Interviewer: The target is the gammaproteobacterial [ribosomal protein bS18]-alanine N-acetyltransferase: MSSGTSVYQAVASAGDRVRSLSDQDLPAMVAIERASYRRPWAESIFRDCFRPDYQLWGVESDGGLRGYAVVACLFDEAHLLNLCLHPEDRRRGMGRCLLRHAVTAAFDAGMARMILEVRRSNIGAQHLYESEGFLRIGERPGYYPDVPEREDAVVLSLEAPGSRDRR

The starting binder is a 112-residue nanobody: EVQLVESGGGLVQAGGSLRLSCVASGIPLDKVTIAWYRQPPGNERDWVATIYKSRFRIADSVKGRFTVSRDNAKNTLYLQMNSLEPEDTATYYCWDFLTLIWGQGTLVTVSS

The two are predicted to dock like this:
């Protein structure tokens, strides 16, 4: 019934596109990061992500980069290290689109699961991940720097599809 | 706060051995992925080895001479370097693949 694959881009966002990123995108990534977080990643951290075992995805709208995802592939596990949207674009479904693309690309590359950490206080992001099938598998006390005190992380995991038949 | 501290560097004659340590604090070692990198003088950082859970990879250039191990009770990752050559002279760093934090580095000098 569903004719999903070619319709995904048209239904998700007219004019929005997901693409791989290169080091030429670094200035735009840094700008989005600095606009989005109180404690942004340093530029050197982004530069370290341009290597073969990382997948970097960006979502563009109206000719400009509006968000990015950084995925580290380590053996058979993908780690979503950062999923960041420009503050002006957070409520337009771009985050879900970018997340789905990152998940699909990781599993197509042979990863068995995707793992991420998210701030305990970031209820919106937790709801997004849970609605996409991520399950809570743990916690990391004091994982994130913050003021006046460090904040815990919730650890979420999504297993690659195809194993659900034994239900 | 997460910190990585390397130690064990020094001067060693060619053919000798050294064991480097990377002590993690602020996060349990079994929850991090540590890579060893080295930076020869005047060059970029080169990947040496990675350990993740019970799995590891070693760079071809040092395979058979370098090994990695860890002690979870001490929250410490080790790089055992045997049959050292002058080309192994570098500052050695540990790096957490997931938090993207670097250690300060420890200098290894291999003299002929």
């Amino acid at each position: 019934m569903s004719s999903g694959t070619s319709v995904y881009q048209a239904v998700a966002s007219a004019g929005d596109r997901v693409r791989s990123l290169s080091d030429q995108d670094l200035p735009a990534m840094v700008a989005i990061e600095r606009a989005s977080y109180r404690r942004p990643w340093a530029e050197s951290i982004f530069r370290d992500c341009f290597r073969p075992d990382y997948q970097l995805w960006g979502v563009e709208s109206d000719g400009g980069l509006r968000g990015y995802a950084v995925v580290a592939c380590l053996f058979d596990e993908a780690h979503l290290l950062n999923l960041c949207l420009h503050p002006e674009d957070r409520r337009r479904g771009m985050g879900r689109c970018l997340l789905r693309h990152a998940v699909t690309a990781a599993f197509d590359a042979g990863m068995a699961r995707m793992i991420l950490e998210v701030r305990r206080s970031n209820i919106g992001a937790q709801h997004l991940y849970e609605s996409e099938g991520f399950l809570r598998i743990g916690e990391r006390p004091g994982y994130y720097p913050d003021v006046p005190e460090r904040e815990d992380a919730v650890v979420l995991s999504l297993e690659a599809p195809g194993s659900r038949d034994r239900r | 706060e997460v910190q990585l501290v390397e130690s064990g560097g020094g001067l060693v004659q060619a053919g000798g051995s050294l064991r480097l340590s990377c002590v993690a604090s602020g996060i349990p070692l079994d929850k991090v992925t540590i890579a060893w990198y080295r930076q020869p003088p005047g060059n970029e950082r080169d990947w040496v080895a990675t350990i993740y859970k019970s799995r590891f990879r070693i760079a071809d250039s040092v395979k058979g001479r370098f090994t990695v191990s860890r002690d979870n009770a001490k929250n410490t990752l080790y790089l055992q370097m045997n049959s050292l050559e002058p080309e192994d002279t570098a500052t050695y760093y540990c790096w957490d693949f997931l938090t993207l934090i670097w250690g300060q580095g420890t200098l290894v000098t291999v003299s002929s």

Where do they meet?

Designer: Numbering each chain sequentially, without an antibody scheme, the binder's CDR3 loop lies against target Trp41, Ile45, Tyr54, Leu74, His79 and Tyr143. Its CDR2 loop meets target Phe75 and the acidic Asp76 and Glu77. All structures and outcomes here come from computation, and none from experiment.

Interviewer: Weaker or stronger: the binder with F56G+T99H?

Designer: Stronger, by prediction, so this becomes the parent sequence that we build on. In CDR3, Thr99 rests against target Tyr143, whereas histidine hydrogen-bonds to it. Position 56 in CDR2 only grazes target Phe75 either way. Nearby contacts shift too, with binder Trp95 gaining a hydrogen bond to target Tyr54. The new bonds may help, but neither mutation can be credited alone.

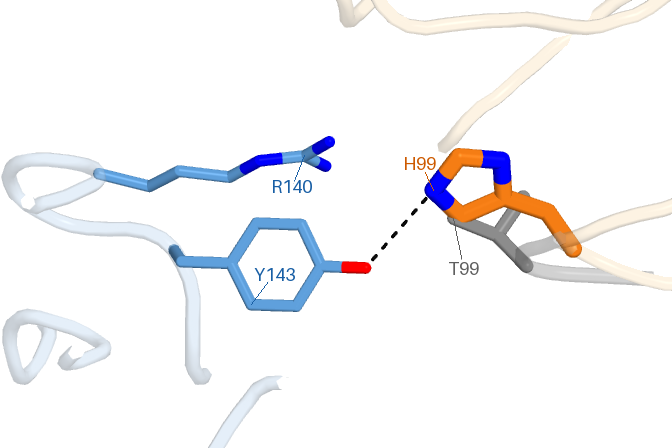
T99H beside target Arg140 and Tyr143, with the old side chain gray, the new one orange and target residues blue. Only one of the repeated predictions is pictured each time, with dashes for its possible hydrogen bonds; the description keeps to bonds found in a majority of the models.

Interviewer: What happens to binding if we go with R55H?

Designer: Predicted binding gets weaker. Arg55 in CDR2 lies against target Phe75 and forms a salt bridge with Asp76. Histidine keeps the packing but loses the bridge, probably because it is shorter and mostly uncharged. Arginine stays.

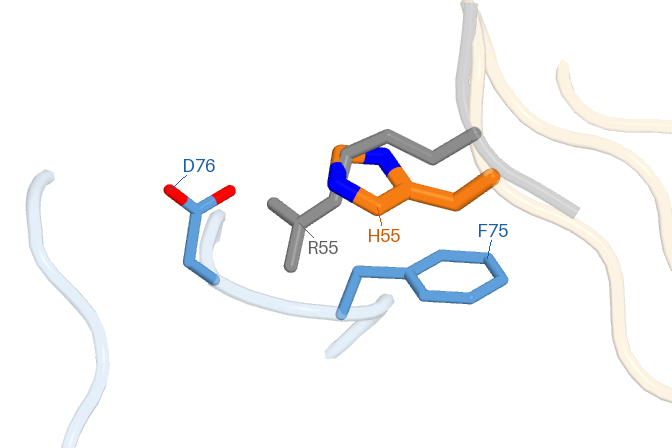
R55H beside target Phe75 and Asp76.

Interviewer: How does W95L+L100W alter the way the binder recognises the target?

Designer: Predicted recognition worsens sharply, and no reliable binding arrangement emerges. In the parent sequence's CDR3, Trp95 contacts target Asp48, Arg51 and Tyr54, while Leu100 nestles among target Trp41, Ile45, Cys49, Tyr54 and Leu81. Leucine's side chain cannot replace Trp95's hydrogen bond, and tryptophan may overfill Leu100's hydrophobic pocket. Either could be responsible.

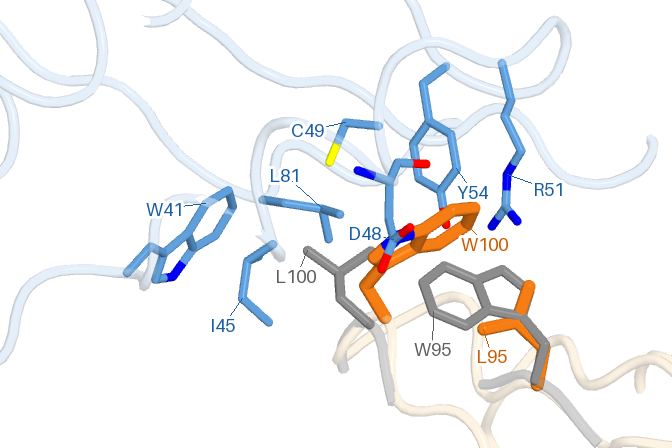
W95L+L100W overlaid on the parent sequence's pose, near target Trp41, Ile45, Asp48, Arg51 and Tyr54.

Interviewer: True or false: L100Y makes the nanobody a weaker binder.

Designer: True, it is predicted to be far weaker, and the candidate cannot be placed with confidence. This time Leu100 changes alone. Its pocket around target Ile45, Cys49 and Tyr54 seems to suit a compact, nonpolar side chain better than a long ring with a polar tip.

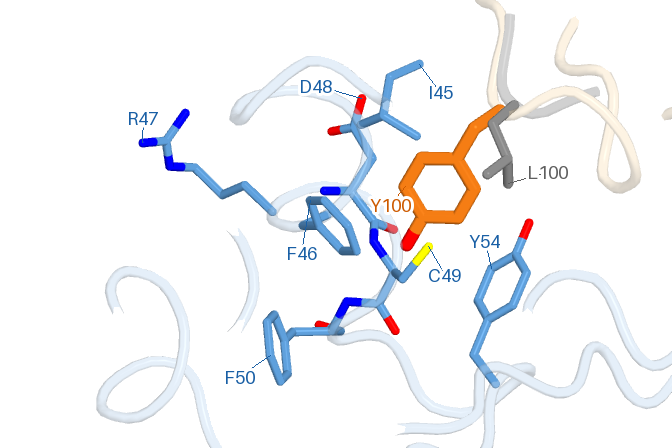
L100Y overlaid on the parent sequence's pose, near target Ile45, Cys49 and Tyr54.

Interviewer: Gain, loss or no change from F97W?

Designer: A predicted loss. Phe97 in CDR3 touches target Asp53, Tyr54 and Leu74, with a backbone hydrogen bond to Tyr54. Tryptophan keeps all that and adds another bond to Tyr54, and binder Ile27 and Tyr37 gain contacts too. However, binder Trp95 loses its packing against target Arg51 and Tyr54, so the larger ring may unsettle its neighbour.

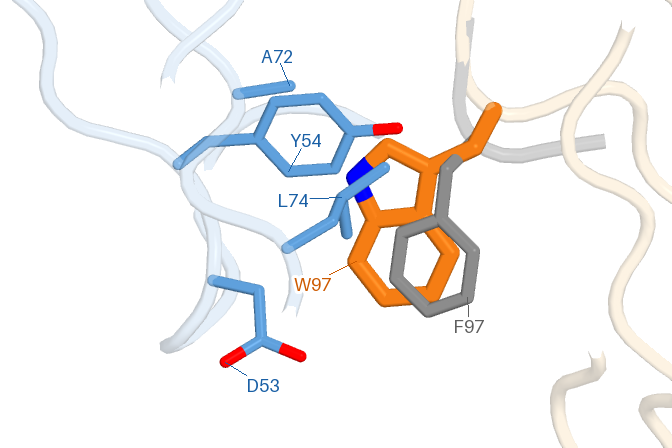
F97W beside target Asp53, Tyr54, Ala72 and Leu74.

Interviewer: With F97I+L98F, would the binder hold the target more firmly?

Designer: No, about as firmly in the prediction, so the parent sequence stands. Ile97 keeps the backbone bond and the contacts with target Tyr54 and Leu74, but lets go of Asp53. Next door in CDR3, replacing Leu98 with phenylalanine trades target Leu74 for Ala72 and Leu81 while retaining His79. These hydrophobic swaps may each be harmless, or they may cancel.

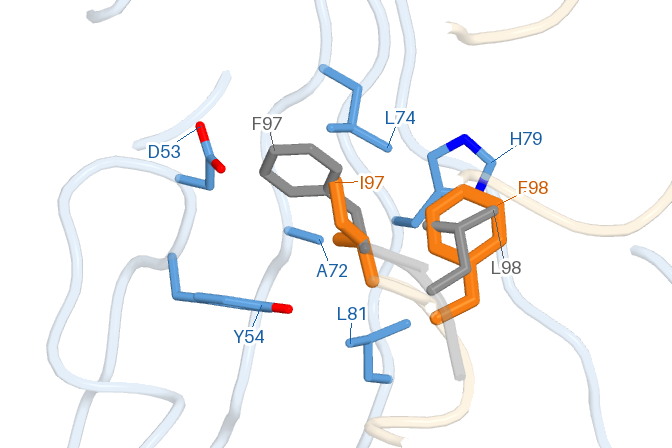
F97I+L98F among target Tyr54, Ala72, Leu74, His79 and Leu81.

Interviewer: Weaker or stronger: the binder with L98R?

Designer: Weaker, as modelled. Arginine still touches target His79 and gains a salt bridge with Glu117, but gives up Leu74 and brings its positive charge close to target Arg140. Binder Trp95 also loses packing against target Tyr54. Repulsion and lost hydrophobic contact plausibly outweigh the new bridge.

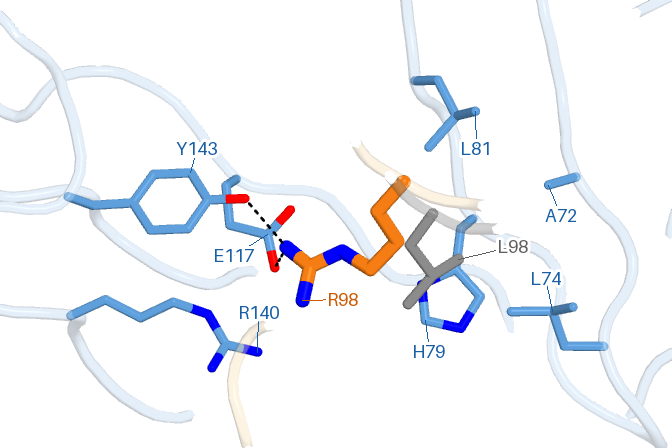
L98R among target Leu74, His79, Glu117 and Arg140.

Interviewer: What happens to binding with F97H+L100K?

Designer: It is expected to get much weaker, with no dependable model of the complex. Both CDR3 positions normally present hydrophobic side chains to target Tyr54 and its surroundings, and both become polar. Burying lysine's charge in Leu100's pocket would probably be costly, though histidine may share the blame.

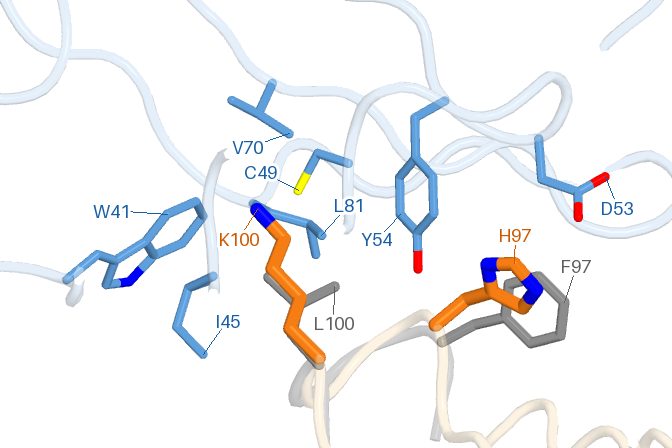
F97H+L100K overlaid on the parent sequence's pose, near target Trp41, Ile45, Asp53 and Tyr54.

Interviewer: How does Y52W alter recognition of the target?

Designer: Predicted recognition is essentially unchanged, and tyrosine stays. Tyr52 in CDR2 lies against target Phe75 and Glu77 and hydrogen-bonds to Glu77 and His79. Tryptophan loses both bonds but extends the packing to target Asp76, so its broader surface may compensate.

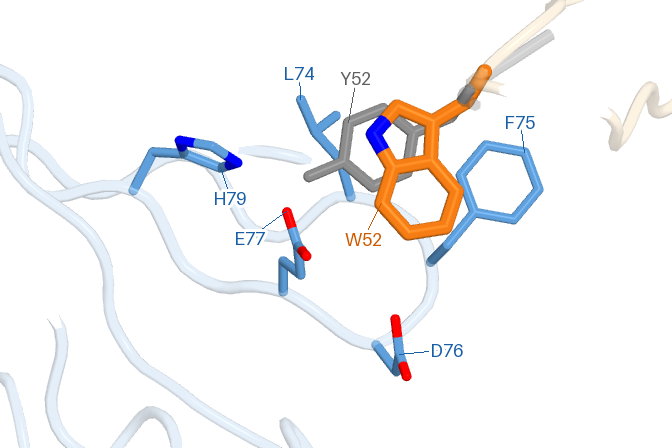
Y52W beside target Phe75, Asp76, Glu77 and His79.

Interviewer: True or false: R57W weakens binding.

Designer: True, and the predicted drop is large. Arginine and tryptophan at this CDR2 position both lean on target Phe75, but with tryptophan present, binder Arg55 loses its own contact with that ring. Crowding or the missing positive charge might matter, though the contacts hardly explain so large an effect.

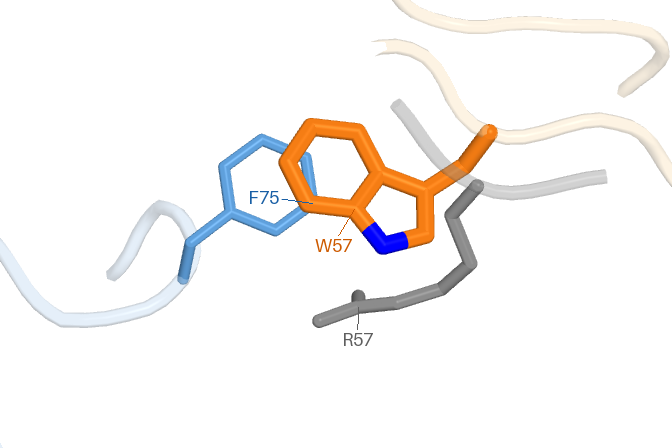
R57W beside target Phe75.

Interviewer: Gain, loss or no change from F97V?

Designer: A predicted gain, and Val97 joins the parent sequence. It keeps the backbone bond to target Tyr54 and the packing against Tyr54 and Leu74, shedding only the Asp53 contact. No new contact explains the gain. A small, branched side chain may simply fit more easily, which agrees with tryptophan faring worse and isoleucine being tolerated alongside L98F.

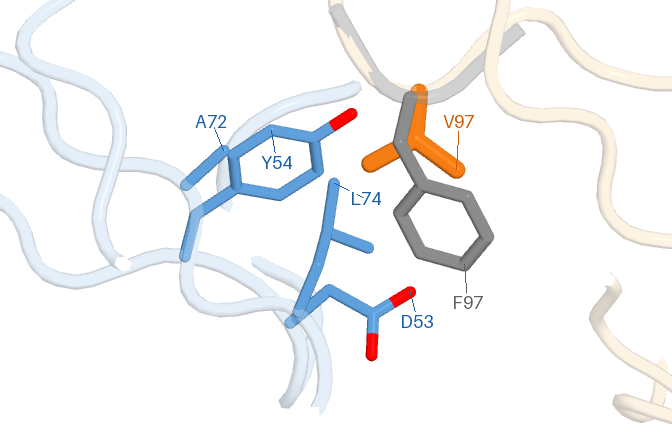
F97V beside target Asp53, Tyr54, Ala72 and Leu74.

Interviewer: With R57Y, would the binder hold on more firmly?

Designer: No, far less firmly, according to the prediction. Tyrosine preserves arginine's contact with target Phe75, but binder Arg55 loses its salt bridge to target Asp76, and binder Trp95 its packing against target Tyr54. Both aromatic replacements at 57 thus disturb Arg55, suggesting that part of the damage is indirect.

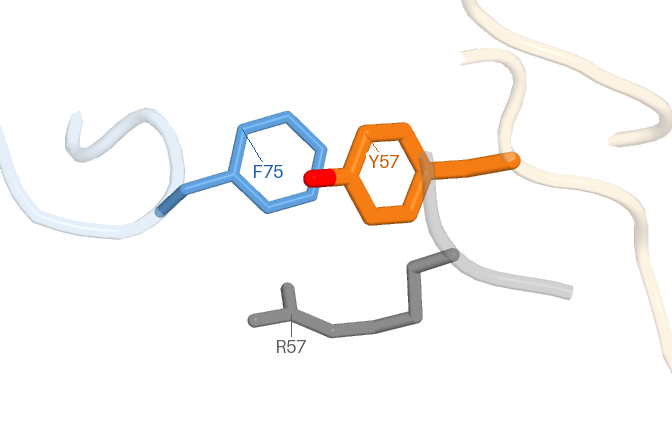
R57Y beside target Phe75.

Interviewer: Weaker or stronger: the binder with R55P+G56A?

Designer: Much weaker in the prediction, with no trustworthy placement on the target. Proline cannot supply Arg55's salt bridge to target Asp76. Gly56 only brushes target Phe75, but glycine allows backbone shapes that alanine resists, and proline is more restrictive still. The pair may therefore distort CDR2 as well as remove a charge.

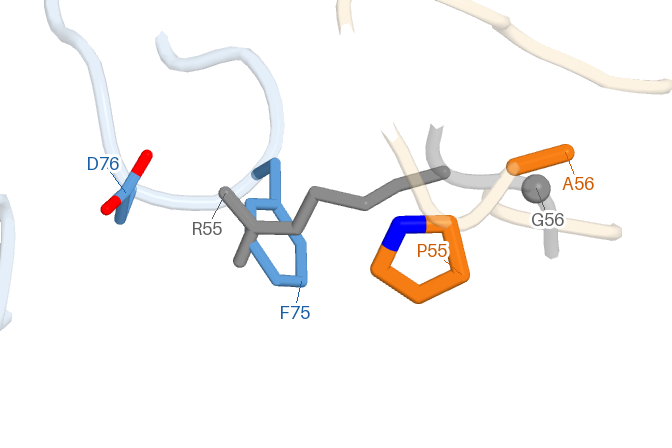
R55P+G56A beside target Phe75 and Asp76.

Interviewer: What happens to binding if we go with K31L?

Designer: Predicted binding improves, and the parent sequence takes on Leu31. Lys31 in CDR1 holds a positive charge near target Arg140, whereas leucine packs against that arginine. The likely benefit is replacing repulsion with a favourable contact.

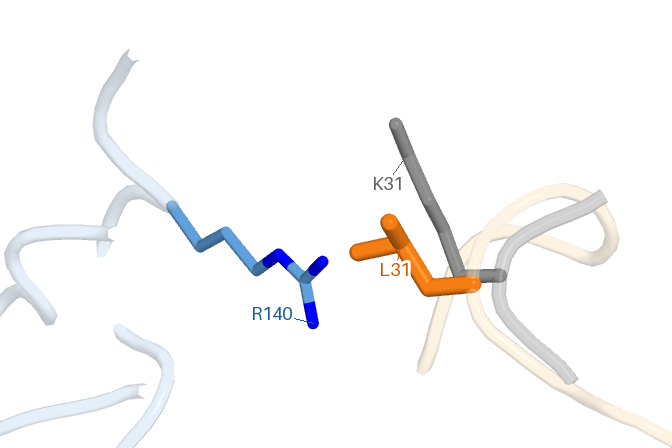
K31L beside target Arg140.

Interviewer: How does R57K alter recognition?

Designer: Computed recognition barely shifts, so Arg57 stays. Lysine rests on target Phe75 as arginine does. The aromatic replacements also keep that contact yet fare badly, so positive charge, flexibility or both seem to be what counts.

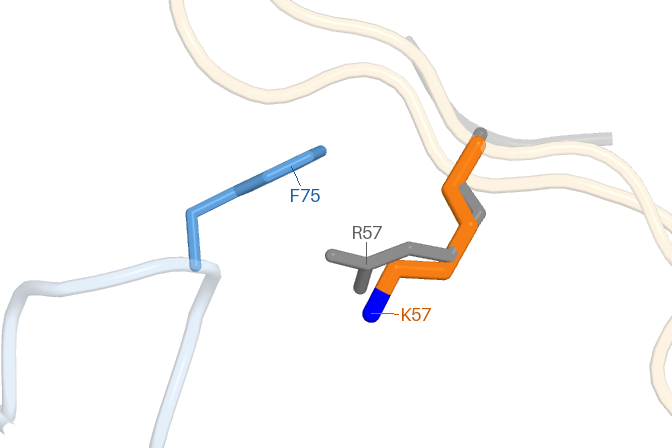
R57K beside target Phe75.

Interviewer: Which candidate is best overall?

Designer: The one carrying K31L+F56G+F97V+T99H. It is predicted to bind far better than the starting nanobody, with a confidently modelled interface: EVQLVESGGGLVQAGGSLRLSCVASGIPLDLVTIAWYRQPPGNERDWVATIYKSRGRIADSVKGRFTVSRDNAKNTLYLQMNSLEPEDTATYYCWDVLHLIWGQGTLVTVSS

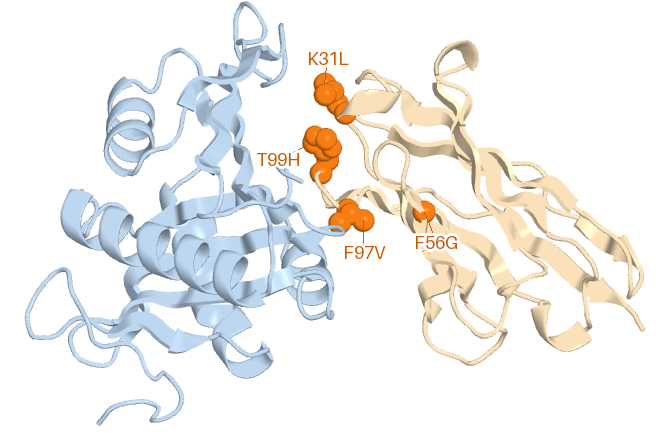
The whole final complex, with the target pale blue, the binder pale orange and the side chains that differ from the start as orange spheres.

Interviewer: So what does this target want from a binder?

Designer: In CDR3, the predictions favour modestly sized hydrophobic side chains: Leu100 in the pocket by target Trp41 and Ile45, and Val97 against target Tyr54 and Leu74, with a nonpolar residue at binder position 98. Around them, binder Trp95 and His99 hydrogen-bond to target Tyr54 and Tyr143, though neither is varied alone. Framework Tyr37 and Trp102, never mutated, bond to target Arg51 and Asp48.

In CDR2, they favour Arg55 facing target Asp76, arginine or lysine at 57, and tyrosine or tryptophan at 52. Near target Arg140, they prefer leucine to a positive charge at binder positions 31 and 98. They argue against aromatic rings at 57 or 100, tryptophan at 97 and, less certainly because the mutations come in pairs, a charge at 100 or a stiffened backbone at 55 and 56.